Biochemist: Which surface of the target does the binder cover?

Structural biologist: Two helical stretches and adjoining loops of Cas2, a CRISPR-associated endoribonuclease from Desulfobacter. One side of the patch is largely basic, the other largely acidic. Both the structures and the effects of mutations on binding come from computation, not measurement.

Biochemist: The target sequence is: MFFLVCFDIVDNRVRYRVVKILKGYGTRVQKSVFECANMTEYKFMKMQSDLEEIIDHGEDTIRYYPLCKHCVGQVEFSGTGNPPNTRAYSVL

The starting antibody Fv is: VH: QVHLQQSGAELMKPGASVKISCKATGYTSSFSFIEWVKQRPGHGLEWLGEIDLEDGYTHYNEKFKGKATFTTDTSSNTAYMQLSSLTSEDSAVYYCSRDRLSIFMAYWGQGTSVTVSS VL: DIVMTQATPSIPVTPGESVSISCRSNKSRNDSDGPKRSYWFLQRPGQSPRLLIFRGSNRASGVPDRFSGSGSGTAFTLRISRVEAADVGIYFCLQNFGSLDTFGAGTKLELK

Folding the sequences together gives this model.
């Protein structure tokens, strides 16, 4: 599965921790946007659980947009950027 | 087991600076924040701030900005706290504590006593 | 300023009694998660603090089930049933306010 993860986090300390968690699951493509490729249902549920434990549910938001394989292949951009990375491996 | 080993007690003069260390050992997850906590007799515990051992990102309690400075040596898994312009108000036991994922202060060091003579 | 108040500085107990330790914040959180952001620590004589309860009611590893945490709004309680001699020490509450972690002043539990 591929998820586009968008967030709006008010507090700087909380935002840093959100970014730190998301870096374990995907690639930061904009300040508040991550692309999380090759997500299993288990990985998604764990990512969501980790984020929900640290955000302020009264002032913060995170949206998770599941994208189908065809839709991911249709992603376009203007300015700086790269196409979505859908490779099954990463360099660690 | 996760273990936090702090440097030894310090006896300091007013106006000096002191640097204390906190070495983390034992394997844990990739989430690696160290919290710093001050304990004065009769004043309980005060949170000073935190540092991410992985990349050195810091966040300070506003009350202690300018007094405390956090650094890290990632190669040795060690966090440091420097206290500047020491006064008698800085005489305390200082703890480092390590988070576990989203659980704050899950593991604690043994404490470092700092005494500022008048 | 955000203050966590533990109104009772010392509680004398007899082994086998049940006791409650209270903590209150002067600042309401704007979400329903206030109680879920509270923590309890025990500092035994001559020792470092030890995590007992995290995120409101969760016991840390190795903490007996006679310890329980609860809370509503700005008020938080640690309950200890069947107090033992090893339970003596100072109990600190903590609440995370996002950018700030704030401790209470502590409540000493001591044997009569």
């Amino acid at each position: 599965m591929f998820f586009l993860v968008c967030f709006d986090i008010v507090d700087n300390r909380v935002r840093y921790r959100v970014v730190k968690i998301l870096k374990g699951y995907g690639t930061r493509v904009q300040k508040s946007v991550f692309e999380c490729a090759n997500m299993t249902e288990y990985k998604f549920m764990k990512m969501q659980s980790d984020l929900e434990e640290i955000i302020d549910h009264g002032e913060d938001t995170i949206r998770y947009y599941p994208l189908c394989k065809h839709c991911v292949g249709q992603v376009e951009f203007s300015g700086t950027g790269n196409p979505p990375n859908t490779r099954a491996y990463s360099v660690l | 087991q996760v273990h936090l080993q702090q440097s030894g007690a310090e006896l300091m003069k007013p106006g000096a600076s002191v640097k204390i260390s906190c070495k983390a050992t034992g394997y844990t997850s990739s989430f690696s924040f160290i919290e710093w906590v001050k304990q004065r007799p009769g004043h309980g515990l005060e949170w000073l701030g935190e540092i991410d051992l992985e990349d050195g990102y810091t966040h300070y309690n506003e009350k202690f900005k300018g007094k405390a400075t956090f650094t890290t040596d990632t190669s040795s898994n060690t966090a440091y706290m420097q206290l500047s312009s020491l006064t008698s108000e800085d005489s305390a036991v200082y703890y480092c504590s390590r988070d576990r994922l989203s659980i704050f202060m899950a593991y604690w060091g043994q404490g470092t006593s700092v005494t500022v003579s008048s | 300023d955000i203050v966590m108040t533990q109104a009772t500085p010392s509680i004398p107990v007899t082994p086998g009694e049940s006791v409650s330790i209270s903590c209150r914040s002067n600042k309401s959180r704007n979400d329903s998660d206030g109680p879920k952001r509270s923590y309890w620590f025990l500092q035994r004589p001559g020792q470092s603090p030890r995590l007992l309860i995290f995120r409101g009611s969760n016991r840390a590893s190795g903490v007996p089930d006679r310890f329980s945490g609860s809370g509503s709004g700005t008020a938080f309680t640690l309950r200890i049933s069947r107090v033992e001699a090893a339970d003596v020490g100072i109990y600190f509450c903590l609440q995370n306010f996002g950018s700030l972690d704030t401790f209470g002043a502590g409540t000493k539990l001591e044997l009569k």

I'll number each chain sequentially and mark antibody residues HC or LC, for heavy or light chain; unmarked residues are the target's. What happens with Y to W at HC position 57 and R to K at LC position 37?

Structural biologist: Predicted binding is improved, and this becomes the working design. In CDR-H2, the tyrosine lies against Y16, while the larger tryptophan also reaches R13. In CDR-L1, lysine keeps arginine's hydrogen bond to the I55 backbone and trades the one to I54 for packing. Nearby, LC D31 loses a potentially repulsive approach to D56, though LC D33 acquires one. Either mutation could supply the gain.

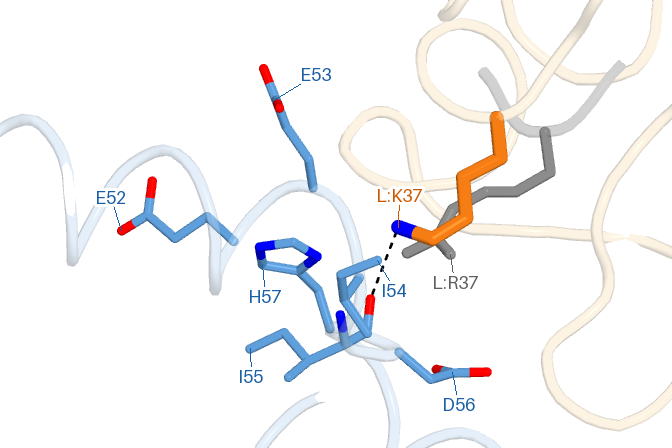
R to K at LC position 37 beside target I54 and I55, with the old side chain gray, the new one orange and target residues blue. Only one of the repeated predictions is pictured each time, with dashes for its possible hydrogen bonds; some don't hold up in repeat predictions, and the text doesn't count them.

Biochemist: How about F to L at HC position 104 with R to I at LC position 55?

Structural biologist: The pair is predicted to be neutral, so the working design stands. Leucine in CDR-H3 only grazes R17, where phenylalanine packs, and isoleucine gives up the salt bridge to E53. A new hydrogen bond from LC K37 to the E53 backbone may compensate.

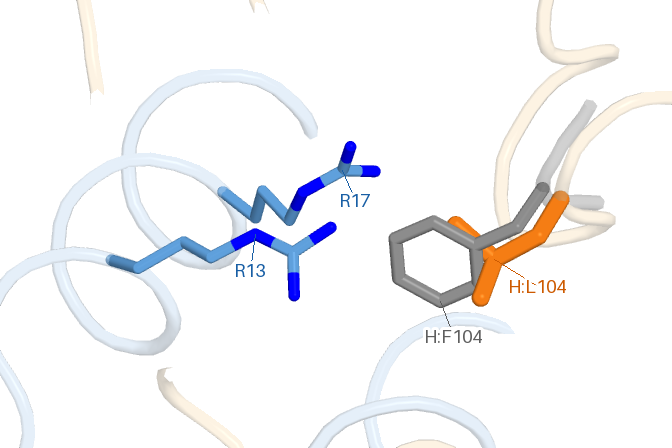
F to L at HC position 104, near target R13 and R17.

Biochemist: And N to W at LC position 96 with G to T at LC position 98?

Structural biologist: That is predicted to weaken binding. Tryptophan packs against R13 and R17, which asparagine hardly reaches, but threonine loses glycine's backbone hydrogen bond to R13. HC E35 also loses its R13 salt bridge, so the added bulk in CDR-L3 may disturb the arginine's seating.

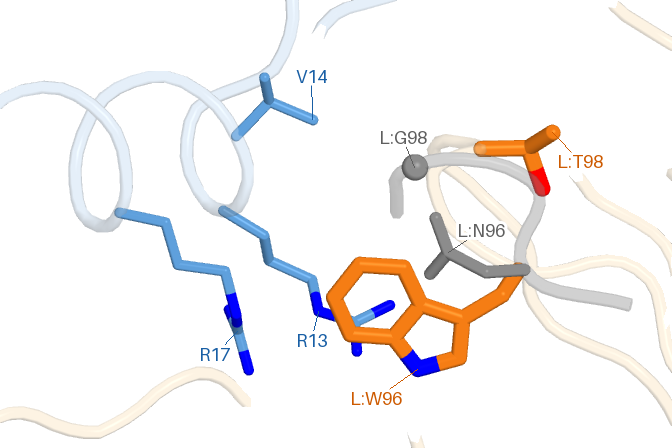
N to W at LC position 96 and G to T at LC position 98, near target R13 and R17.

Biochemist: What about F to M at HC position 31 and E to N at HC position 50?

Structural biologist: Predicted binding is sharply reduced, and no reliable pose emerges. In the working design, HC F31 rests on K20 and I21, and HC E50 forms salt bridges with R13 and R17. Losing the ring, the charge or both could be responsible.

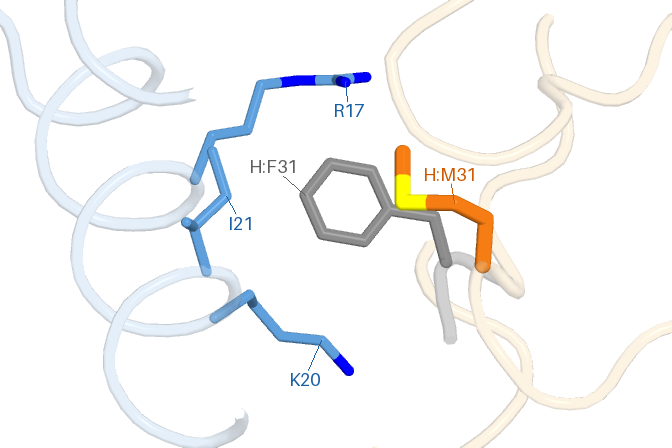
F to M at HC position 31, overlaid on the earlier design's pose beside target R17, K20 and I21.

Biochemist: Take S to N at HC position 32 and D to Y at LC position 101.

Structural biologist: This mutant is expected to reduce affinity. Serine only brushes K20, and asparagine finds no stable partner. Tyrosine packs on R13 and hydrogen-bonds to it, but lacks aspartate's salt bridge, and HC E35 loses its own to R13. Poorer charge pairing is a plausible cause.

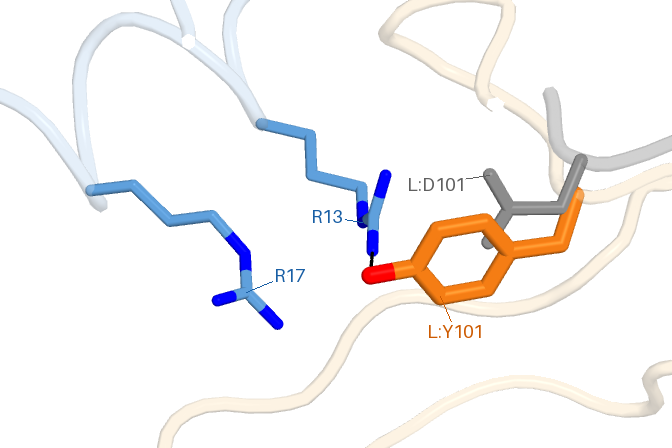
D to Y at LC position 101, near target R13 and R17.

Biochemist: Suppose we have H to Y at HC position 59 and D to E at LC position 101?

Structural biologist: Together they are predicted to be harmful. Tyrosine packs on R13 as histidine does, and glutamate keeps the salt bridge while adding packing. Yet HC E35 again loses R13, suggesting that geometry matters here as well as charge.

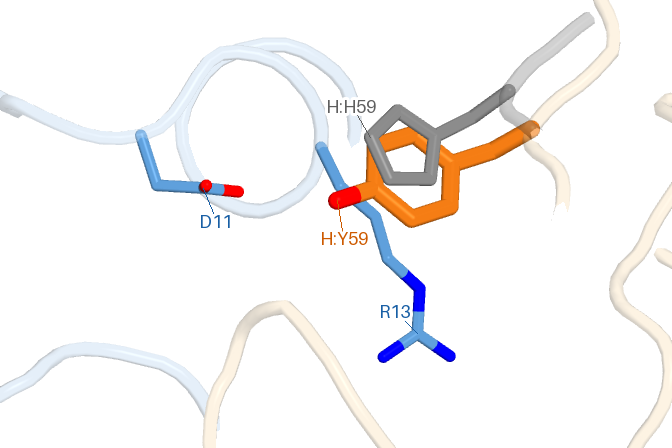
H to Y at HC position 59, near target D11 and R13.

Biochemist: What comes of F to I at HC position 104 and D to E at LC position 33?

Structural biologist: Predicted binding is essentially unchanged, and neither is kept. Isoleucine loses the packing on R17. Glutamate still lies against H57 but sheds aspartate's hydrogen bonds there and its closeness to the like-charged D56. LC D31 now approaches D56 instead, and LC N30 hydrogen-bonds to E59, so the loop seems to swap comparable contacts.

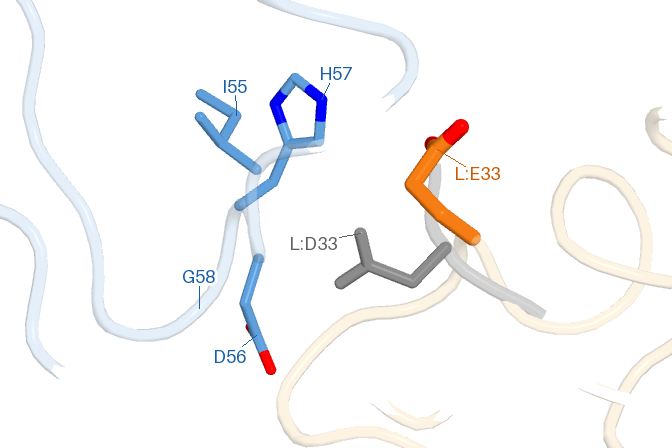
D to E at LC position 33, beside target D56 and H57.

Biochemist: And E to D at HC position 35 with R to N at LC position 29?

Structural biologist: They are predicted to be deleterious. Glutamate pairs with R13 and R17, whereas the shorter aspartate scarcely reaches R13. Asparagine gives up arginine's salt bridge to D56. Charge pairing suffers on both sides of the patch, and either loss could matter.

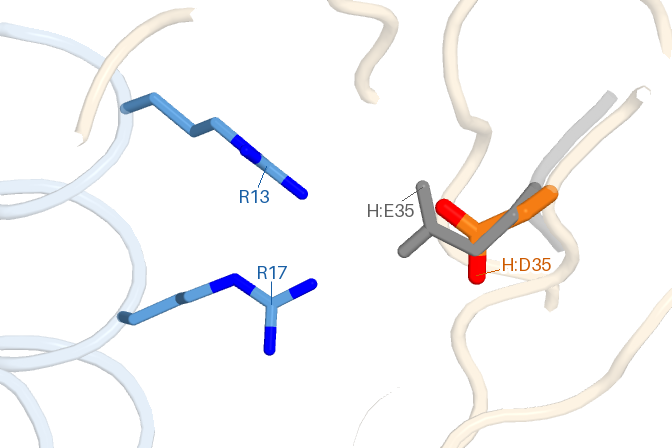
E to D at HC position 35, near target R13 and R17.

Biochemist: How does L to N at HC position 101 fare with S to Y at LC position 99?

Structural biologist: Predicted binding is reduced. Before and after, the HC residue only skims R17, and the LC residue D11 and R13. LC S32 slips off H57, but that also happens in neutral mutants, so the contacts don't explain this result.

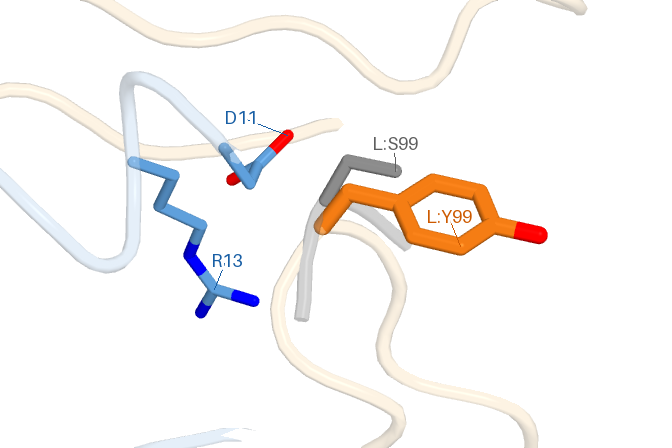
S to Y at LC position 99, near target D11 and R13.

Biochemist: What of D to A at HC position 52 and G to K at LC position 98?

Structural biologist: The combination is predicted to weaken binding. Lysine retains the backbone hydrogen bond to R13 and adds salt bridges to D56 and E59. Alanine still touches Y16 but loses aspartate's hydrogen bond to it and the salt bridge to K20. Those losses may outweigh the gains, or lysine may unsettle CDR-L1, whose hold on D56 and H57 loosens.

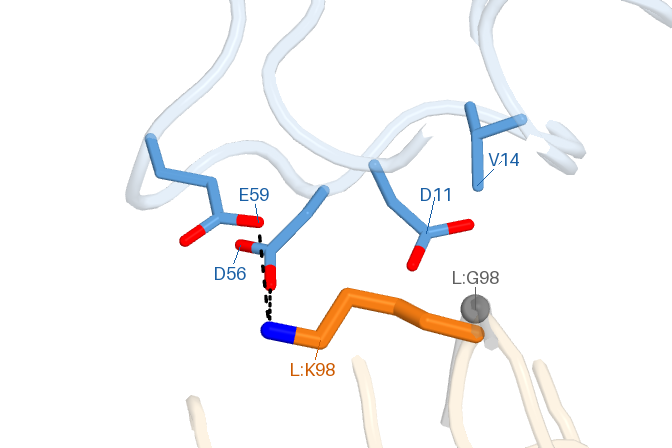
G to K at LC position 98, among target D11, V14, D56 and E59.

Biochemist: Consider F to E at HC position 33 and W to M at HC position 57.

Structural biologist: That is expected to reduce affinity greatly, and the complex can't be modelled with confidence. In the working design, HC F33 covers Y16 and R17, and HC W57 covers R13 and Y16. Flat rings suit tyrosine and arginine surfaces, and these replacements probably can't supply that packing.

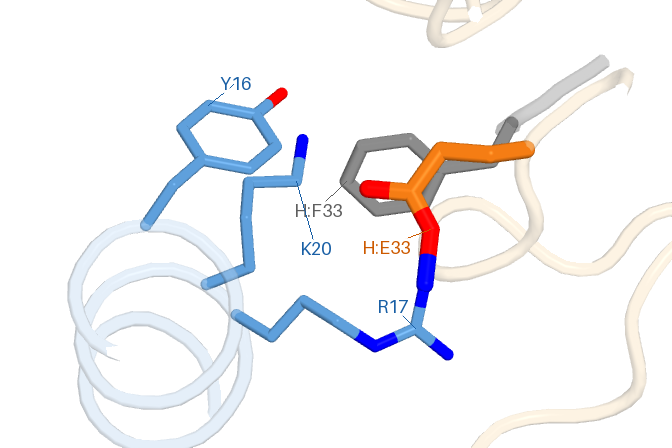
F to E at HC position 33, near target Y16, R17 and K20.

Biochemist: What about F to L at HC position 104, now with N to D at LC position 30?

Structural biologist: This is predicted to be harmless, without displacing the working design. Leucine again loses the packing on R17, and aspartate drops asparagine's faint contact with H57 and G58. The ring at HC position 104 looks dispensable.

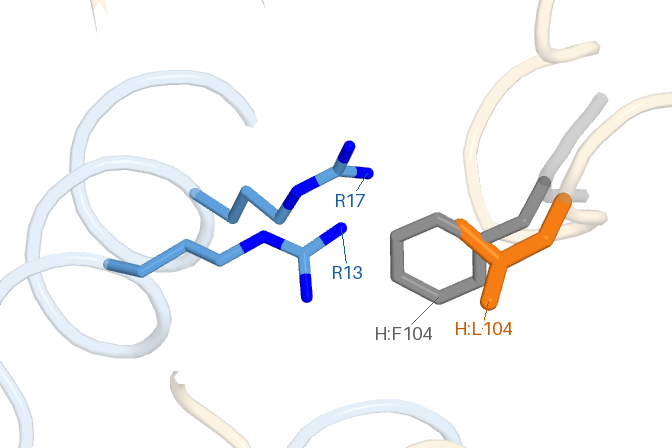
F to L at HC position 104, beside target R13 and R17.

Biochemist: And R to L at LC position 29 with D to H at LC position 101?

Structural biologist: They are predicted to be very harmful, leaving no trustworthy pose. The original residues form salt bridges with D56 and R13, respectively. Other mutants altering just one of these positions suffer less, so the losses may compound.

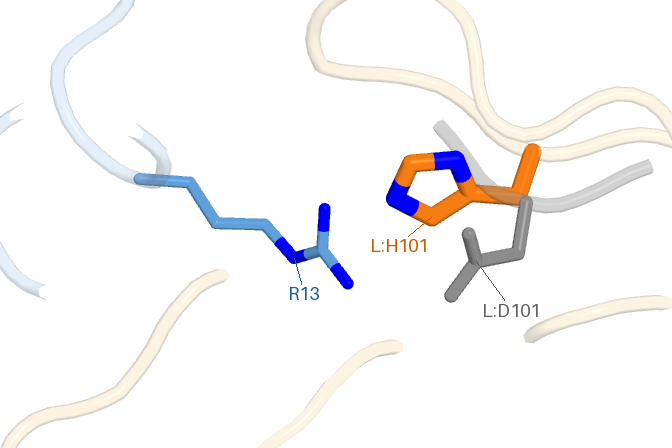
D to H at LC position 101, near target R13.

Biochemist: How about S to T at HC position 102 and G to S at LC position 98?

Structural biologist: The pair is expected to enhance affinity and becomes the working design. Threonine keeps serine's hydrogen bond to E53 and contact with I54 and, with its extra methyl, also packs on D50 and E53. The new LC serine preserves the backbone hydrogen bond to R13 and adds packing on D11. LC K37 gains hydrogen bonds to the E53 and I54 backbone. Small additions seem to tighten the fit, though neither mutation is isolated.

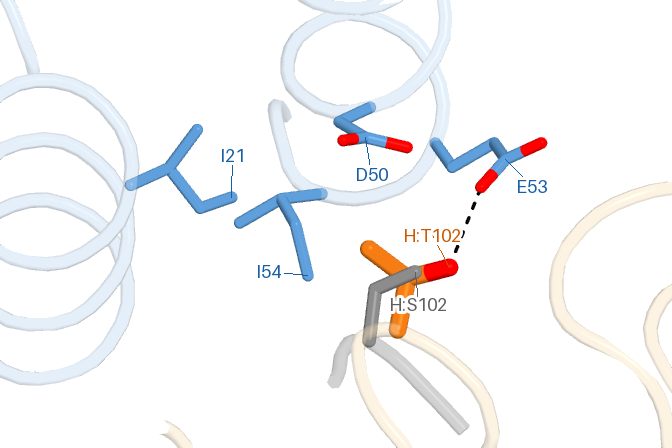
S to T at HC position 102, against target D50, E53 and I54.

Biochemist: And D to E at HC position 55 with N to D at LC position 96?

Structural biologist: Predicted binding is reduced. Glutamate keeps the hydrogen bond to Y16 and adds a salt bridge to K20, while aspartate turns a glancing contact with R13 into a salt bridge. However, HC E35 loses R13, and HC F104 leaves R13 and R17. The new acid may compete for an arginine that already has partners.

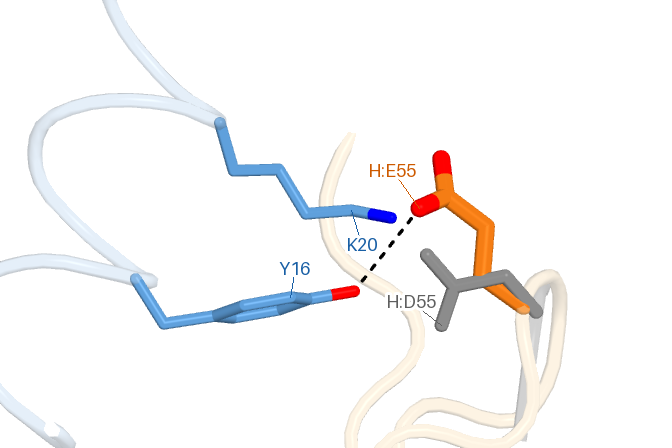
D to E at HC position 55, near target Y16 and K20.

Biochemist: Which design is best overall?

Structural biologist: The one carrying HC W57, HC T102, LC K37 and LC S98. Its interface is confidently modelled, and its predicted binding is much improved over the start.

Its sequence is: VH: QVHLQQSGAELMKPGASVKISCKATGYTSSFSFIEWVKQRPGHGLEWLGEIDLEDGWTHYNEKFKGKATFTTDTSSNTAYMQLSSLTSEDSAVYYCSRDRLTIFMAYWGQGTSVTVSS VL: DIVMTQATPSIPVTPGESVSISCRSNKSRNDSDGPKKSYWFLQRPGQSPRLLIFRGSNRASGVPDRFSGSGSGTAFTLRISRVEAADVGIYFCLQNFSSLDTFGAGTKLELK

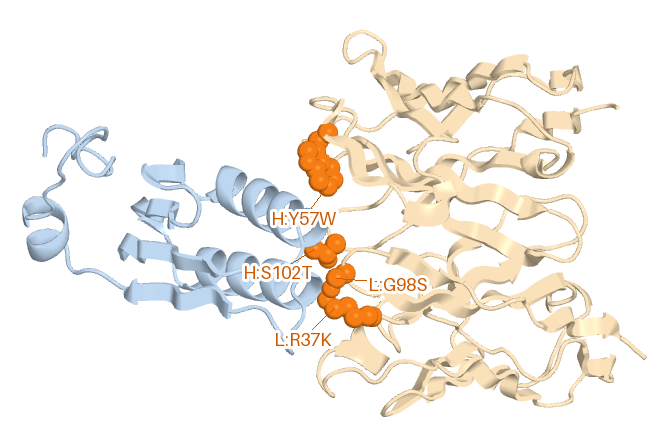
The final complex, with the target pale blue, the binder pale orange and side chains that differ from the start as orange spheres.

Biochemist: So what does this target want from a binder?

Structural biologist: Bearing in mind that the mutations come in pairs, the predictions favor acids around R13 and R17, namely HC E35, HC E50 and LC D101, with HC D52 serving Y16 and K20. They favor aromatic rings at HC positions 31, 33 and 57 over the helix running from R13 to I21. The acidic side suits LC R29 opposite D56, LC K37 along the backbone from E53 to I55, and a small hydroxyl-bearing residue at HC position 102. Serine fits LC position 98, while HC position 104 tolerates leucine or isoleucine.

The predictions argue against removing the central rings or charges, changing the length of the acids at R13, or crowding that arginine with more bulk or charge. Every modelled mutant that separates HC E35 from R13 is predicted to bind less well, even when it gains contacts elsewhere.